User: The target is a DJ-1/PfpI family protein from Betaproteobacteria, possibly one domain of it: MKPLTWILAAVCLLTGAVCNADSKQKVRVAFVISDGFDLIDFAGPWEVFQDVMLGPANDDMDMPYELYTVSSSQSAVTSSGGARVVPQYTLDDAPRPDLIVIGAQSDNGAKLLAWLGSQHASRVTIMSVCTGARKLALAGLLDGKPATSHHEYLTEFQKKFPQVRWQASRRYVRSDETIYTAAGLTSGIDLALHLVATRFGAQVAQRTADYIEYRGDGWKEAD

The starting nanobody, numbered sequentially along its chain, is: QVQLVESGGGLVQAGDSLRLACAASGITSLIQFIGWFRQAPGKEREYIARIDVNRGFTYYADSVKGRYTISRDNAKNTAYLQMNSLKPEDTANYYCAAKALNLATRLGERTTYWGQGTQVTVSS

Modelled complex:
């Protein structure tokens, strides 16, 4: 009967969770790294996402994020301070992500830029931290859009990328529907928590901030 | 990659105490959390306690807060659940669980490993 089918569909739409009840769909986060990567641009957002636990209405051990590293090769990459990380995937074999995190690092190569462009065209969300916004600007993804970066680089970026509307004194900026740019270093923690709040609600983001003992509140700012 | 074996369940009277143990074996160095769940007949599974293995932070459900204490012995790879002031409504099958990084995948997936459960019955 048509009315009964419509009632079941309406219930699913009103509750959302009932249509995919108890589905543990994971959010895939690809972390792009290369030699010279800024450690906290990578590790800050990584720690935030890895420690998200859904609340008492769900299994408290339900951790919705799956995190992985992507680089040009699987050879170890060295941070600007000397820490070494072995990437899990290359740009050629990485699974399709739901979110890309890219901070300050050495790679400005055409393959990375094309990959970022392709992912954006496929509606994958991209967040940059610090001078990671340079990669997005080089790929043409920020043209005509608001963006931010590490404060010491904004004058240079204004000259080099005059088509981008660079914003000073912002922890992060929503550049378009699927692009976010954060300022330097710990601003990436605020942006990661902001994205957690957007996807799972402010209560989940606050609980995550409390768990990692992060007392900053920049993640509560409008994007 | 992780095996969990619970022990210490049994029949007790209201007001009694019990101590459950969860012995972990296999690749235990990548365990992030060890926790306890319980399931009474006809009820949904309830998450009741956890401990962060490296940081020591604990969580307790409101239904057991103040009565239950989770702890661990790293040398034995064992977590304990001390249950005091037991009530008939605490009657359930108690499961240990561990959340650990799964090295068999390249996606950084964390997997929950479960024990078989141990029965706790509290008579009035």
């Amino acid at each position: 009967m048509k009315p009964l089918t419509w009632i079941l569909a309406a219930v699913c739409l009103l509750t959302g969770a009932v249509c995919n009840a108890d589905s543990k769909q994971k959010v895939r986060v690809a972390f792009v790294i290369s030699d010279g990567f800024d450690l906290i641009d990578f590790a800050g957002p990584w720690e935030v996402f890895q420690d998200v636990m859904l609340g008492p209405a769900n299994d408290d051990m339900d951790m919705p994020y799956e995190l992985y590293t992507v680089s040009s090769s699987q050879s170890a990459v060295t941070s600007s301070g000397g820490a070494r990380v072995v990437p899990q995937y290359t740009l050629d074999d990485a699974p399709r992500p739901d979110l890309i995190v890219i901070g300050a690092q050495s790679d400005n190569g055409a393959k990375l830029l094309a990959w970022l462009g392709s992912q954006h065209a496929s509606r994958v969300t991209i967040m940059s931290v610090c001078t990671g916004a340079r990669k997005l600007a080089l790929a043409g993804l920020l043209d005509g859009k608001p963006a931010t970066s590490h404060h010491e680089y904004l004058t240079e970026f204004q000259k080099k990328f005059p088509q981008v509307r660079w914003q000073a004194s912002r922890r992060y900026v929503r550049s378009d529907e699927t692009i976010y740019t954060a300022a330097g270093l710990t601003s990436g923690i605020d942006l990661a928590l902001h994205l957690v709040a957007t996807r799972f609600g402010a209560q989940v983001a606050q609980r995550t901030a409390d768990y990692i003992e992060y007392r900053g509140d920049g993640w509560k700012e409008a994007d | 990659q992780v095996q969990l074996v619970e022990s210490g369940g049994g029949l007790v009277q209201a007001g009694d105490s019990l101590r459950l143990a969860c012995a972990a074996s296999g690749i235990t160095s990548l365990i992030q959390f060890i926790g306890w769940f319980r399931q009474a007949p006809g009820k949904e599974r309830e998450y009741i306690a956890r401990i962060d293995v490296n940081r020591g932070f604990t969580y307790y459900a409101d239904s057991v807060k103040g009565r239950y204490t989770i702890s661990r012995d790293n040398a034995k790879n064992t977590a304990y659940l001390q249950m005091n002031s037991l009530k008939p409504e605490d009657t359930a099958n108690y499961y240990c669980a561990a959340k650990a990084l799964n090295l068999a995948t390249r996606l950084g997936e964390r997997t929950t490993y479960w024990g078989q459960g141990t029965q706790v019955t509290v008579s009035s």

Where does it sit?

Expert: Its CDR1, CDR2 and framework cover the target's loop residues Met53, Asp60, Met61 and Met63, while CDR2 also reaches helical Glu47, Asp51 and Tyr211. CDR3 extends over the target's Glu66 and Tyr68 strand toward Gln88, Tyr89 and Asp93. All structures and outcomes here are model predictions, untested by experiment. Each trial is compared with the template, the best design so far.

User: What does R110S do? Arg110, in CDR3, rests against the target's Met63.

Expert: It is predicted to impair binding severely, and no reliable pose emerges. Serine is probably too short to replace arginine's long aliphatic stem against methionine.

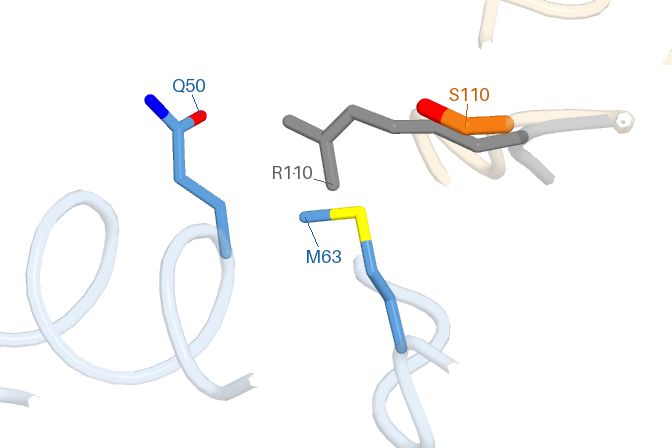
R110S overlaid on the template's pose near target Gln50 and Met63, with the old side chain gray, the new one orange and target residues blue. Only one of the repeated predictions is pictured each time, with dashes for its possible hydrogen bonds; the discussion ignores those that don't recur across predictions.

User: And R110E with D52N? Asp52, in CDR2, hydrogen-bonds to the target's Tyr211.

Expert: The pair is computed to be strongly unfavorable, again without a trustworthy pose. Reversing a charge beside this acidic surface could be costly, but either substitution might be responsible.

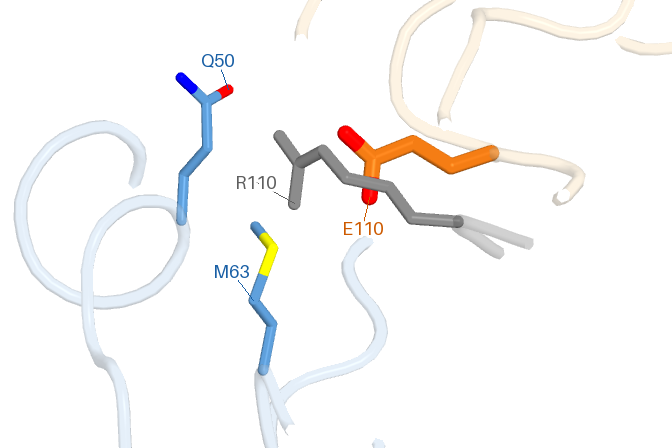
R110E with target Gln50 and Met63.

User: What about R110N alone at that Met63 contact?

Expert: Predicted binding is reduced, and the placement is uncertain. Like serine, asparagine lacks arginine's reach and charge, which may explain the loss. Arg110 stays.

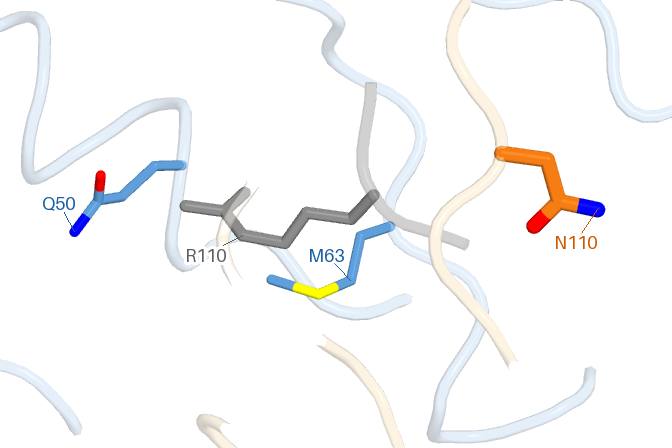
R110N overlaid on the template's pose, with target Gln50 and Met63.

User: How do F33Q and L107N fare together? Phe33 in CDR1 touches the target's Met53, Met63 and Tyr211, and Leu107 in CDR3 touches its Tyr68, Tyr89 and Pro95.

Expert: They are expected to hurt badly, and the complex cannot be placed reliably. Both put polar amides against greasy patches, a plausible cause, though their shares cannot be separated.

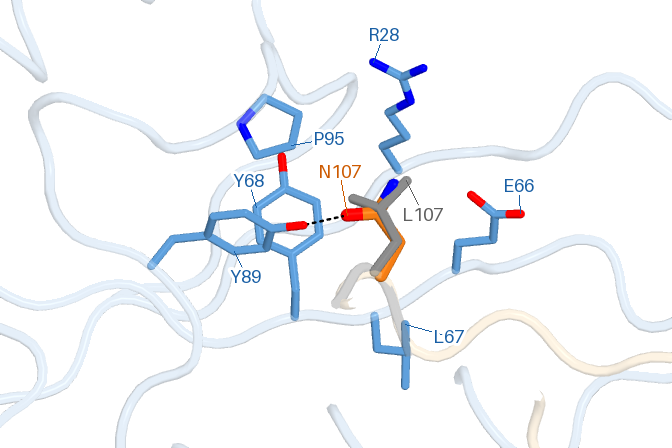
L107N among target Arg28, Glu66, Leu67, Tyr68, Tyr89 and Pro95.

User: Take F33L and L107I at those same patches, plus G108Q. Gly108, in CDR3, only grazes the target's Leu67.

Expert: This set is predicted to improve binding and becomes the template. Leu33 lies against the target's Met53 and Met61, while Ile107 keeps leucine's partners and adds Arg28 and Glu66. Gln108 hydrogen-bonds to the target's Gln50 and packs against Leu67, with which it also forms a backbone-to-backbone bond. Tighter anchoring of CDR3 along the strand may be the reason, but no substitution is isolated.

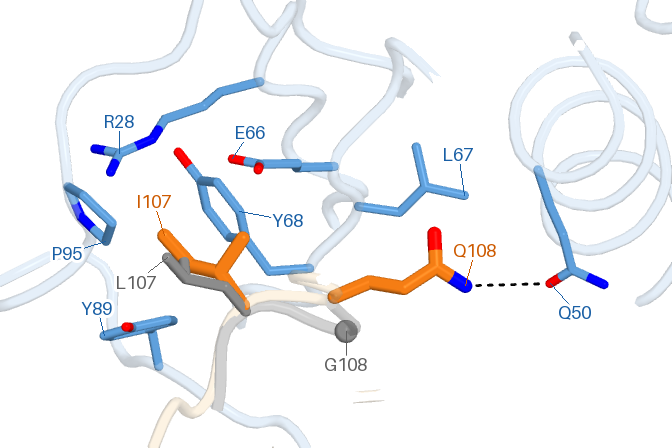
L107I and G108Q with target Arg28, Gln50, Glu66, Leu67, Tyr68, Tyr89 and Pro95.

User: What happens with R106K? Arg106, in CDR3, hydrogen-bonds to the target's Gln88, leans on Tyr89 and forms a salt bridge with Asp93.

Expert: Predicted binding is essentially unchanged, so the template stands. Lysine preserves the Gln88 bonds and Tyr89 packing without the salt bridge, suggesting that the bridge is dispensable.

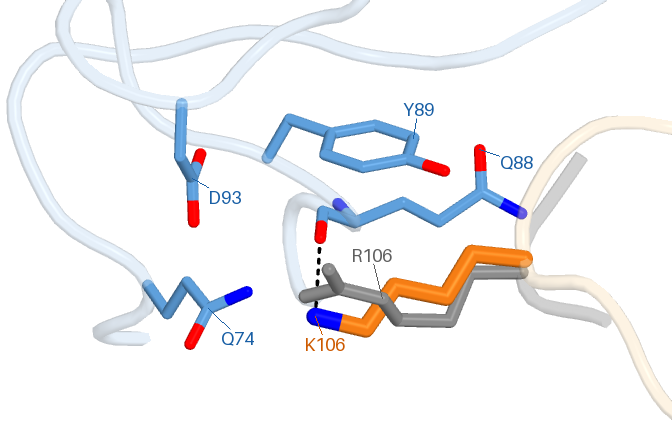
R106K beside target Gln74, Gln88, Tyr89 and Asp93.

User: And D52N by itself, where aspartate bonds to and touches the target's Tyr211?

Expert: It is computed to be unfavorable. Asn52 hardly reaches the tyrosine, and the binder's Lys99 loses its bond to the target's Met61 backbone. A neutral amide is probably a poorer acceptor for the tyrosine hydroxyl than a carboxylate.

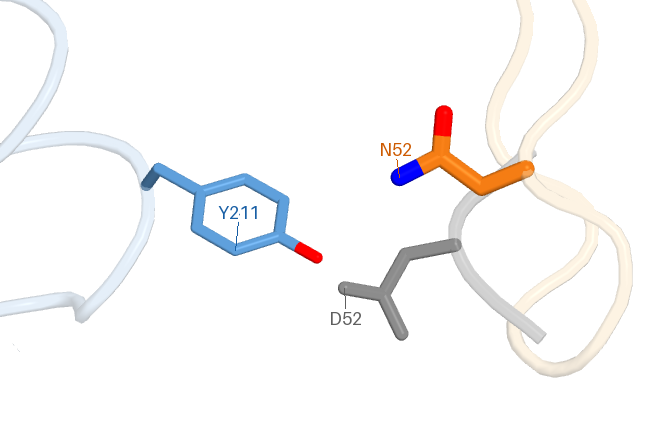
D52N next to target Tyr211.

User: What about F57I with Y59R in CDR2? Phe57 rests on the target's Tyr211, and Tyr59 just brushes its Ala57.

Expert: Predicted binding is improved, and both substitutions enter the template. Ile57 still meets Tyr211, while Arg59 only skims the target's Asp60. A positive charge near that acidic loop could contribute, but the contacts offer no clear explanation.

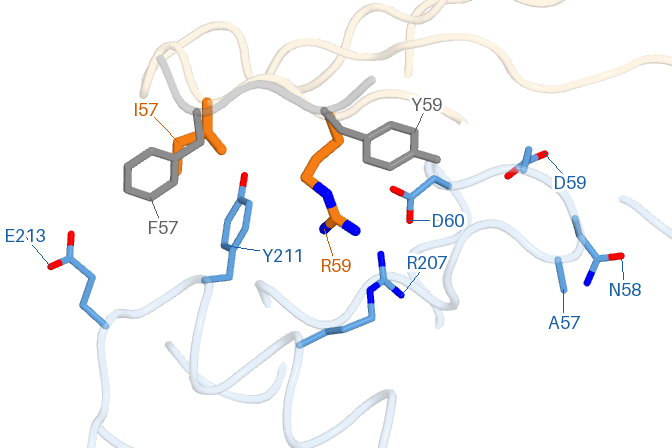
F57I and Y59R with target Ala57, Asn58, Asp59, Asp60, Arg207, Tyr211 and Glu213.

User: How about R50I with R110L? Arg50, in CDR2, touches the target's Met53 and Met61 and holds Asp60 by a salt bridge and a bond to its backbone. Arg110 touches Met63 and now bonds to the target's Tyr65 backbone.

Expert: The combination is expected to hurt. Ile50 scarcely reaches the methionines and lets go of Asp60; Leu110 keeps Met63 but loses Tyr65. Hydrophobic bulk apparently cannot replace the polar bonds of at least one of these arginines.

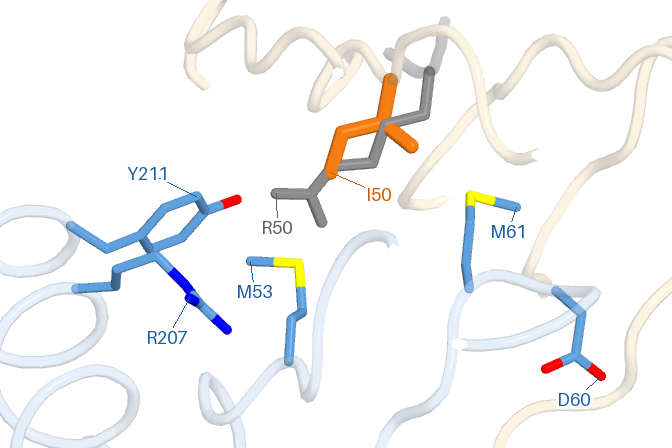
R50I among target Met53, Asp60, Met61, Arg207 and Tyr211.

User: What does L33I do? Leu33 currently contacts the target's Met53, Met61 and Met63.

Expert: It leaves predicted binding about the same, and leucine stays. Ile33 retains Met53 and Met61, while the binder's Lys99 picks up Met63. Flexible methionines can presumably accommodate either shape.

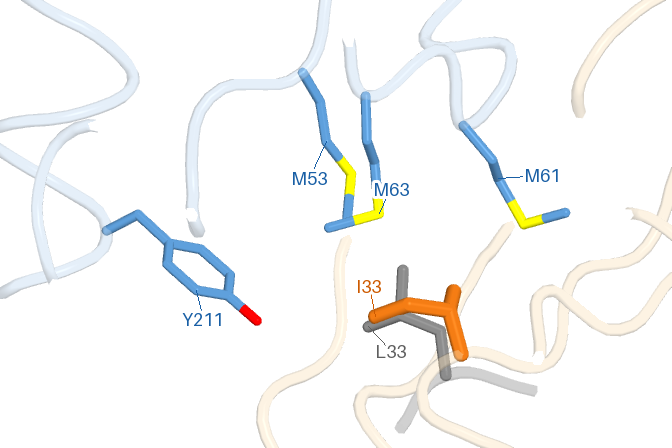
L33I with target Met53, Met61, Met63 and Tyr211.

User: And D52M, replacing the aspartate that bonds to the target's Tyr211?

Expert: A large drop in binding is predicted. Met52 lies against the target's Met53 and Tyr211, but the hydrogen bond is gone, and the binder's Arg50 loses Met53. As with asparagine, the missing carboxylate seems to matter, and extra packing does not compensate.

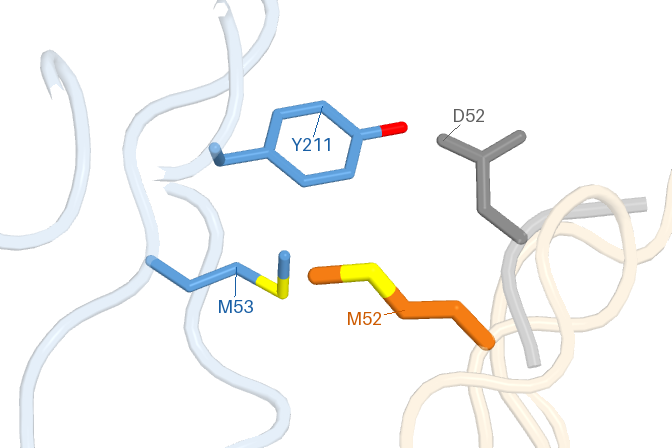
D52M beside target Met53 and Tyr211.

User: What about L30S? Leu30, in CDR1, has no lasting contact with the target.

Expert: It is computed to be favorable and joins the template. Ser30 makes no steady contact either, though the binder's Gln108 takes over from Glu109 in packing against the target's Glu66. The contacts do not explain the gain; an indirect effect on loop shape is possible.

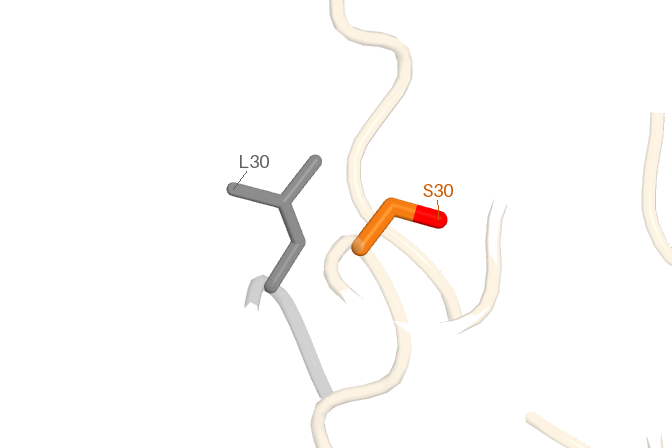
L30S, with no target residue near enough to be drawn.

User: How does I57V fare, given that Ile57 sits against the target's Tyr211?

Expert: It is predicted to impair binding. Valine still touches the ring but, being a carbon smaller, probably covers it less well. Ile57 stays.

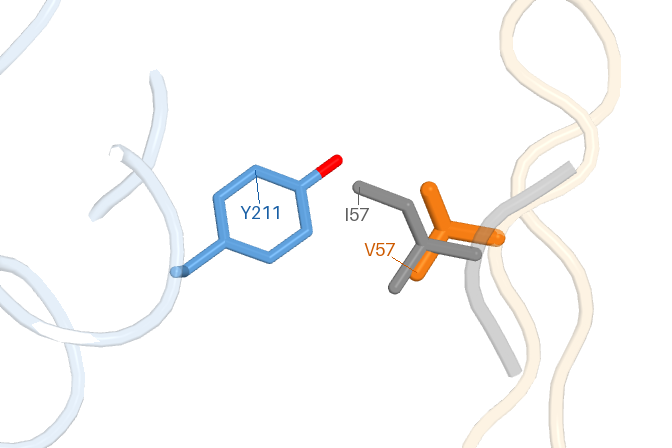
I57V against target Tyr211.

User: What if L33F restores phenylalanine where leucine meets the target's three methionines?

Expert: Predicted binding is practically unchanged, so Leu33 remains. Phe33 touches the target's Met53 and Met63. This hints that the earlier three-way gain owed more to L107I or G108Q, although the background has since changed.

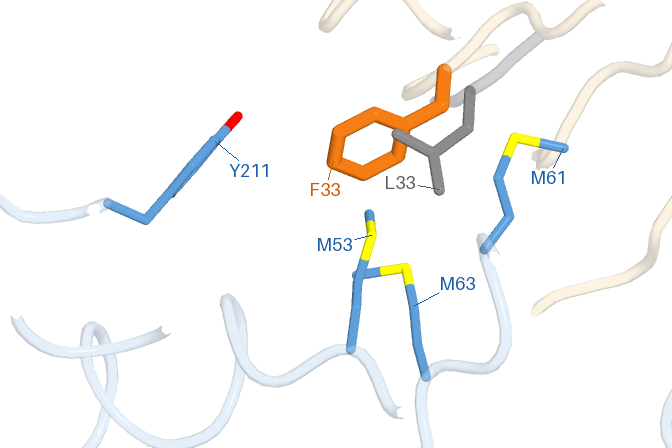
L33F with target Met53, Met61, Met63 and Tyr211.

User: And G35A with R106S? Gly35, in CDR1, lightly touches the target's Met61, while Arg106 engages its Gln88, Tyr89 and Asp93.

Expert: Together they are expected to hurt. Ala35 packs against Met61. Ser106 keeps its own backbone bond to Gln88 and some packing, but loses the bond to Gln88's backbone and the salt bridge. Since lysine managed without that bridge, lost reach or charge is a likelier cause, unless alanine crowds position 35.

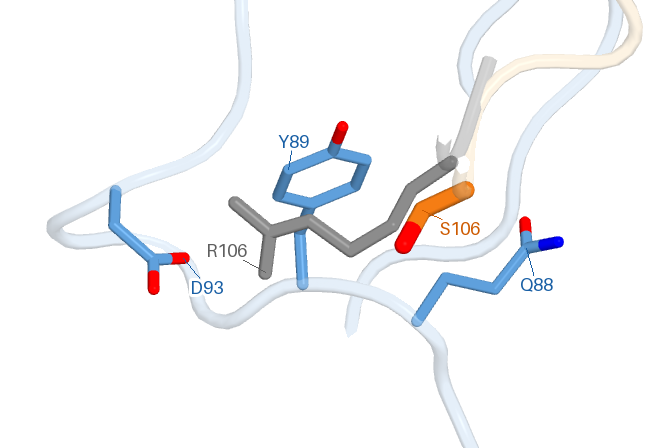
R106S near target Gln88, Tyr89 and Asp93.

User: What about R50M, R55Q and R106G? Arg50 grips the target's Asp60 and neighboring methionines, Arg55 in CDR2 forms salt bridges with its Glu47 and Asp51, and Arg106 has the contacts just described.

Expert: The set is computed to be highly unfavorable. Met50 keeps the packing without the polar bonds, Gln55 merely grazes the target's Tyr211, and Gly106 retains only its backbone bond to Gln88. Stripping positive charge from an acidic interface is the likely problem, though no single arginine can be blamed.

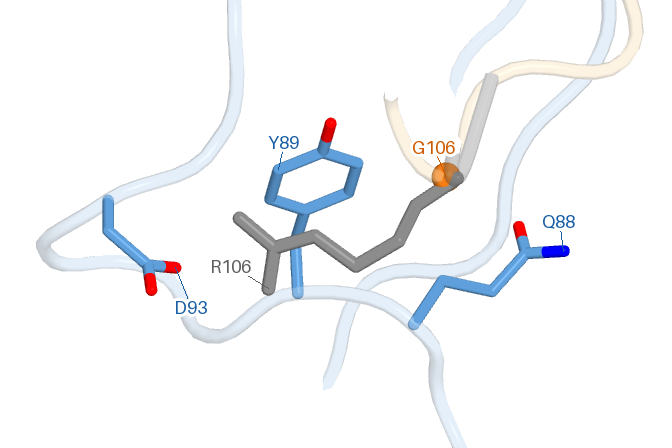
R106G near target Gln88, Tyr89 and Asp93.

User: How do D52K and Y113N fare? Asp52 bonds to the target's Tyr211, and Tyr113, in CDR3, rests on its Ala17 and Val18.

Expert: Predicted binding is sharply reduced, and the pose shifts. Lys52 touches the target's Met53 and Tyr211 without the hydrogen bond, Asn113 has no stable partner, and the binder's Arg55 loses its salt bridges. This fits the other Asp52 results, though Y113N may share the cost.

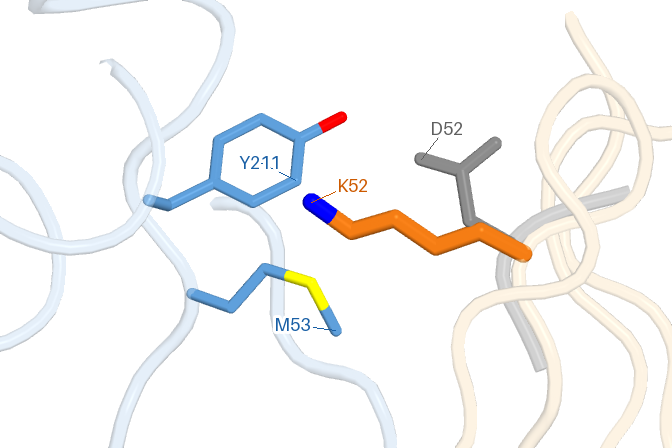
D52K beside target Met53 and Tyr211.

User: Which design comes out best overall?

Expert: The template carrying L30S, F33L, F57I, Y59R, L107I and G108Q, which has a confidently modelled interface and is predicted to bind far better than the start: QVQLVESGGGLVQAGDSLRLACAASGITSSIQLIGWFRQAPGKEREYIARIDVNRGITRYADSVKGRYTISRDNAKNTAYLQMNSLKPEDTANYYCAAKALNLATRIQERTTYWGQGTQVTVSS

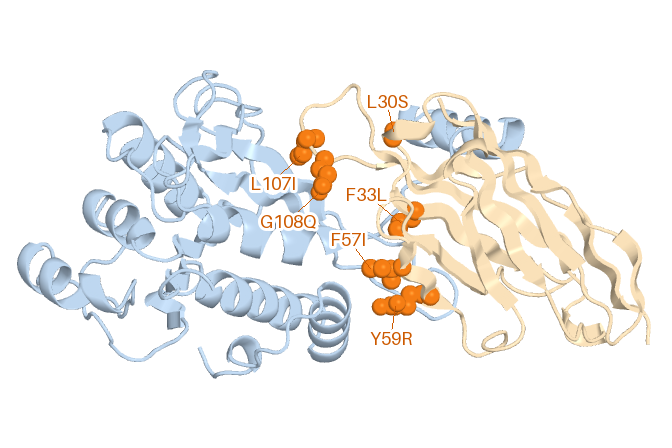
The final complex, with the target pale blue, the binder pale orange and side chains that differ from the start as orange spheres.

User: What does this target want from a binder?

Expert: The predictions favor a hydrophobic center surrounded by well-placed charges. Binder position 33 accepts leucine, isoleucine or phenylalanine against the target's methionines, with Phe37 and Lys99 also covering Met61. At the target's Tyr211, the preference is for Asp52 as hydrogen-bond acceptor and isoleucine over valine at 57.

In CDR3, they favor Arg110 reaching the target's Met63 and Tyr65 backbone, and a long basic side chain at 106 beside Gln88 and Tyr89. Ile107 with Gln108 suits the Glu66 to Tyr68 strand, though that evidence comes from a combined trial. The same caution applies to Arg59 and to keeping Arg50 and Arg55, which face the target's Asp60, Glu47 and Asp51. Away from the contacts, serine is preferred to leucine at 30.

The predictions argue against replacing Asp52, putting short polar residues at 110, making both 33 and 107 polar, or removing several arginines from this acidic interface.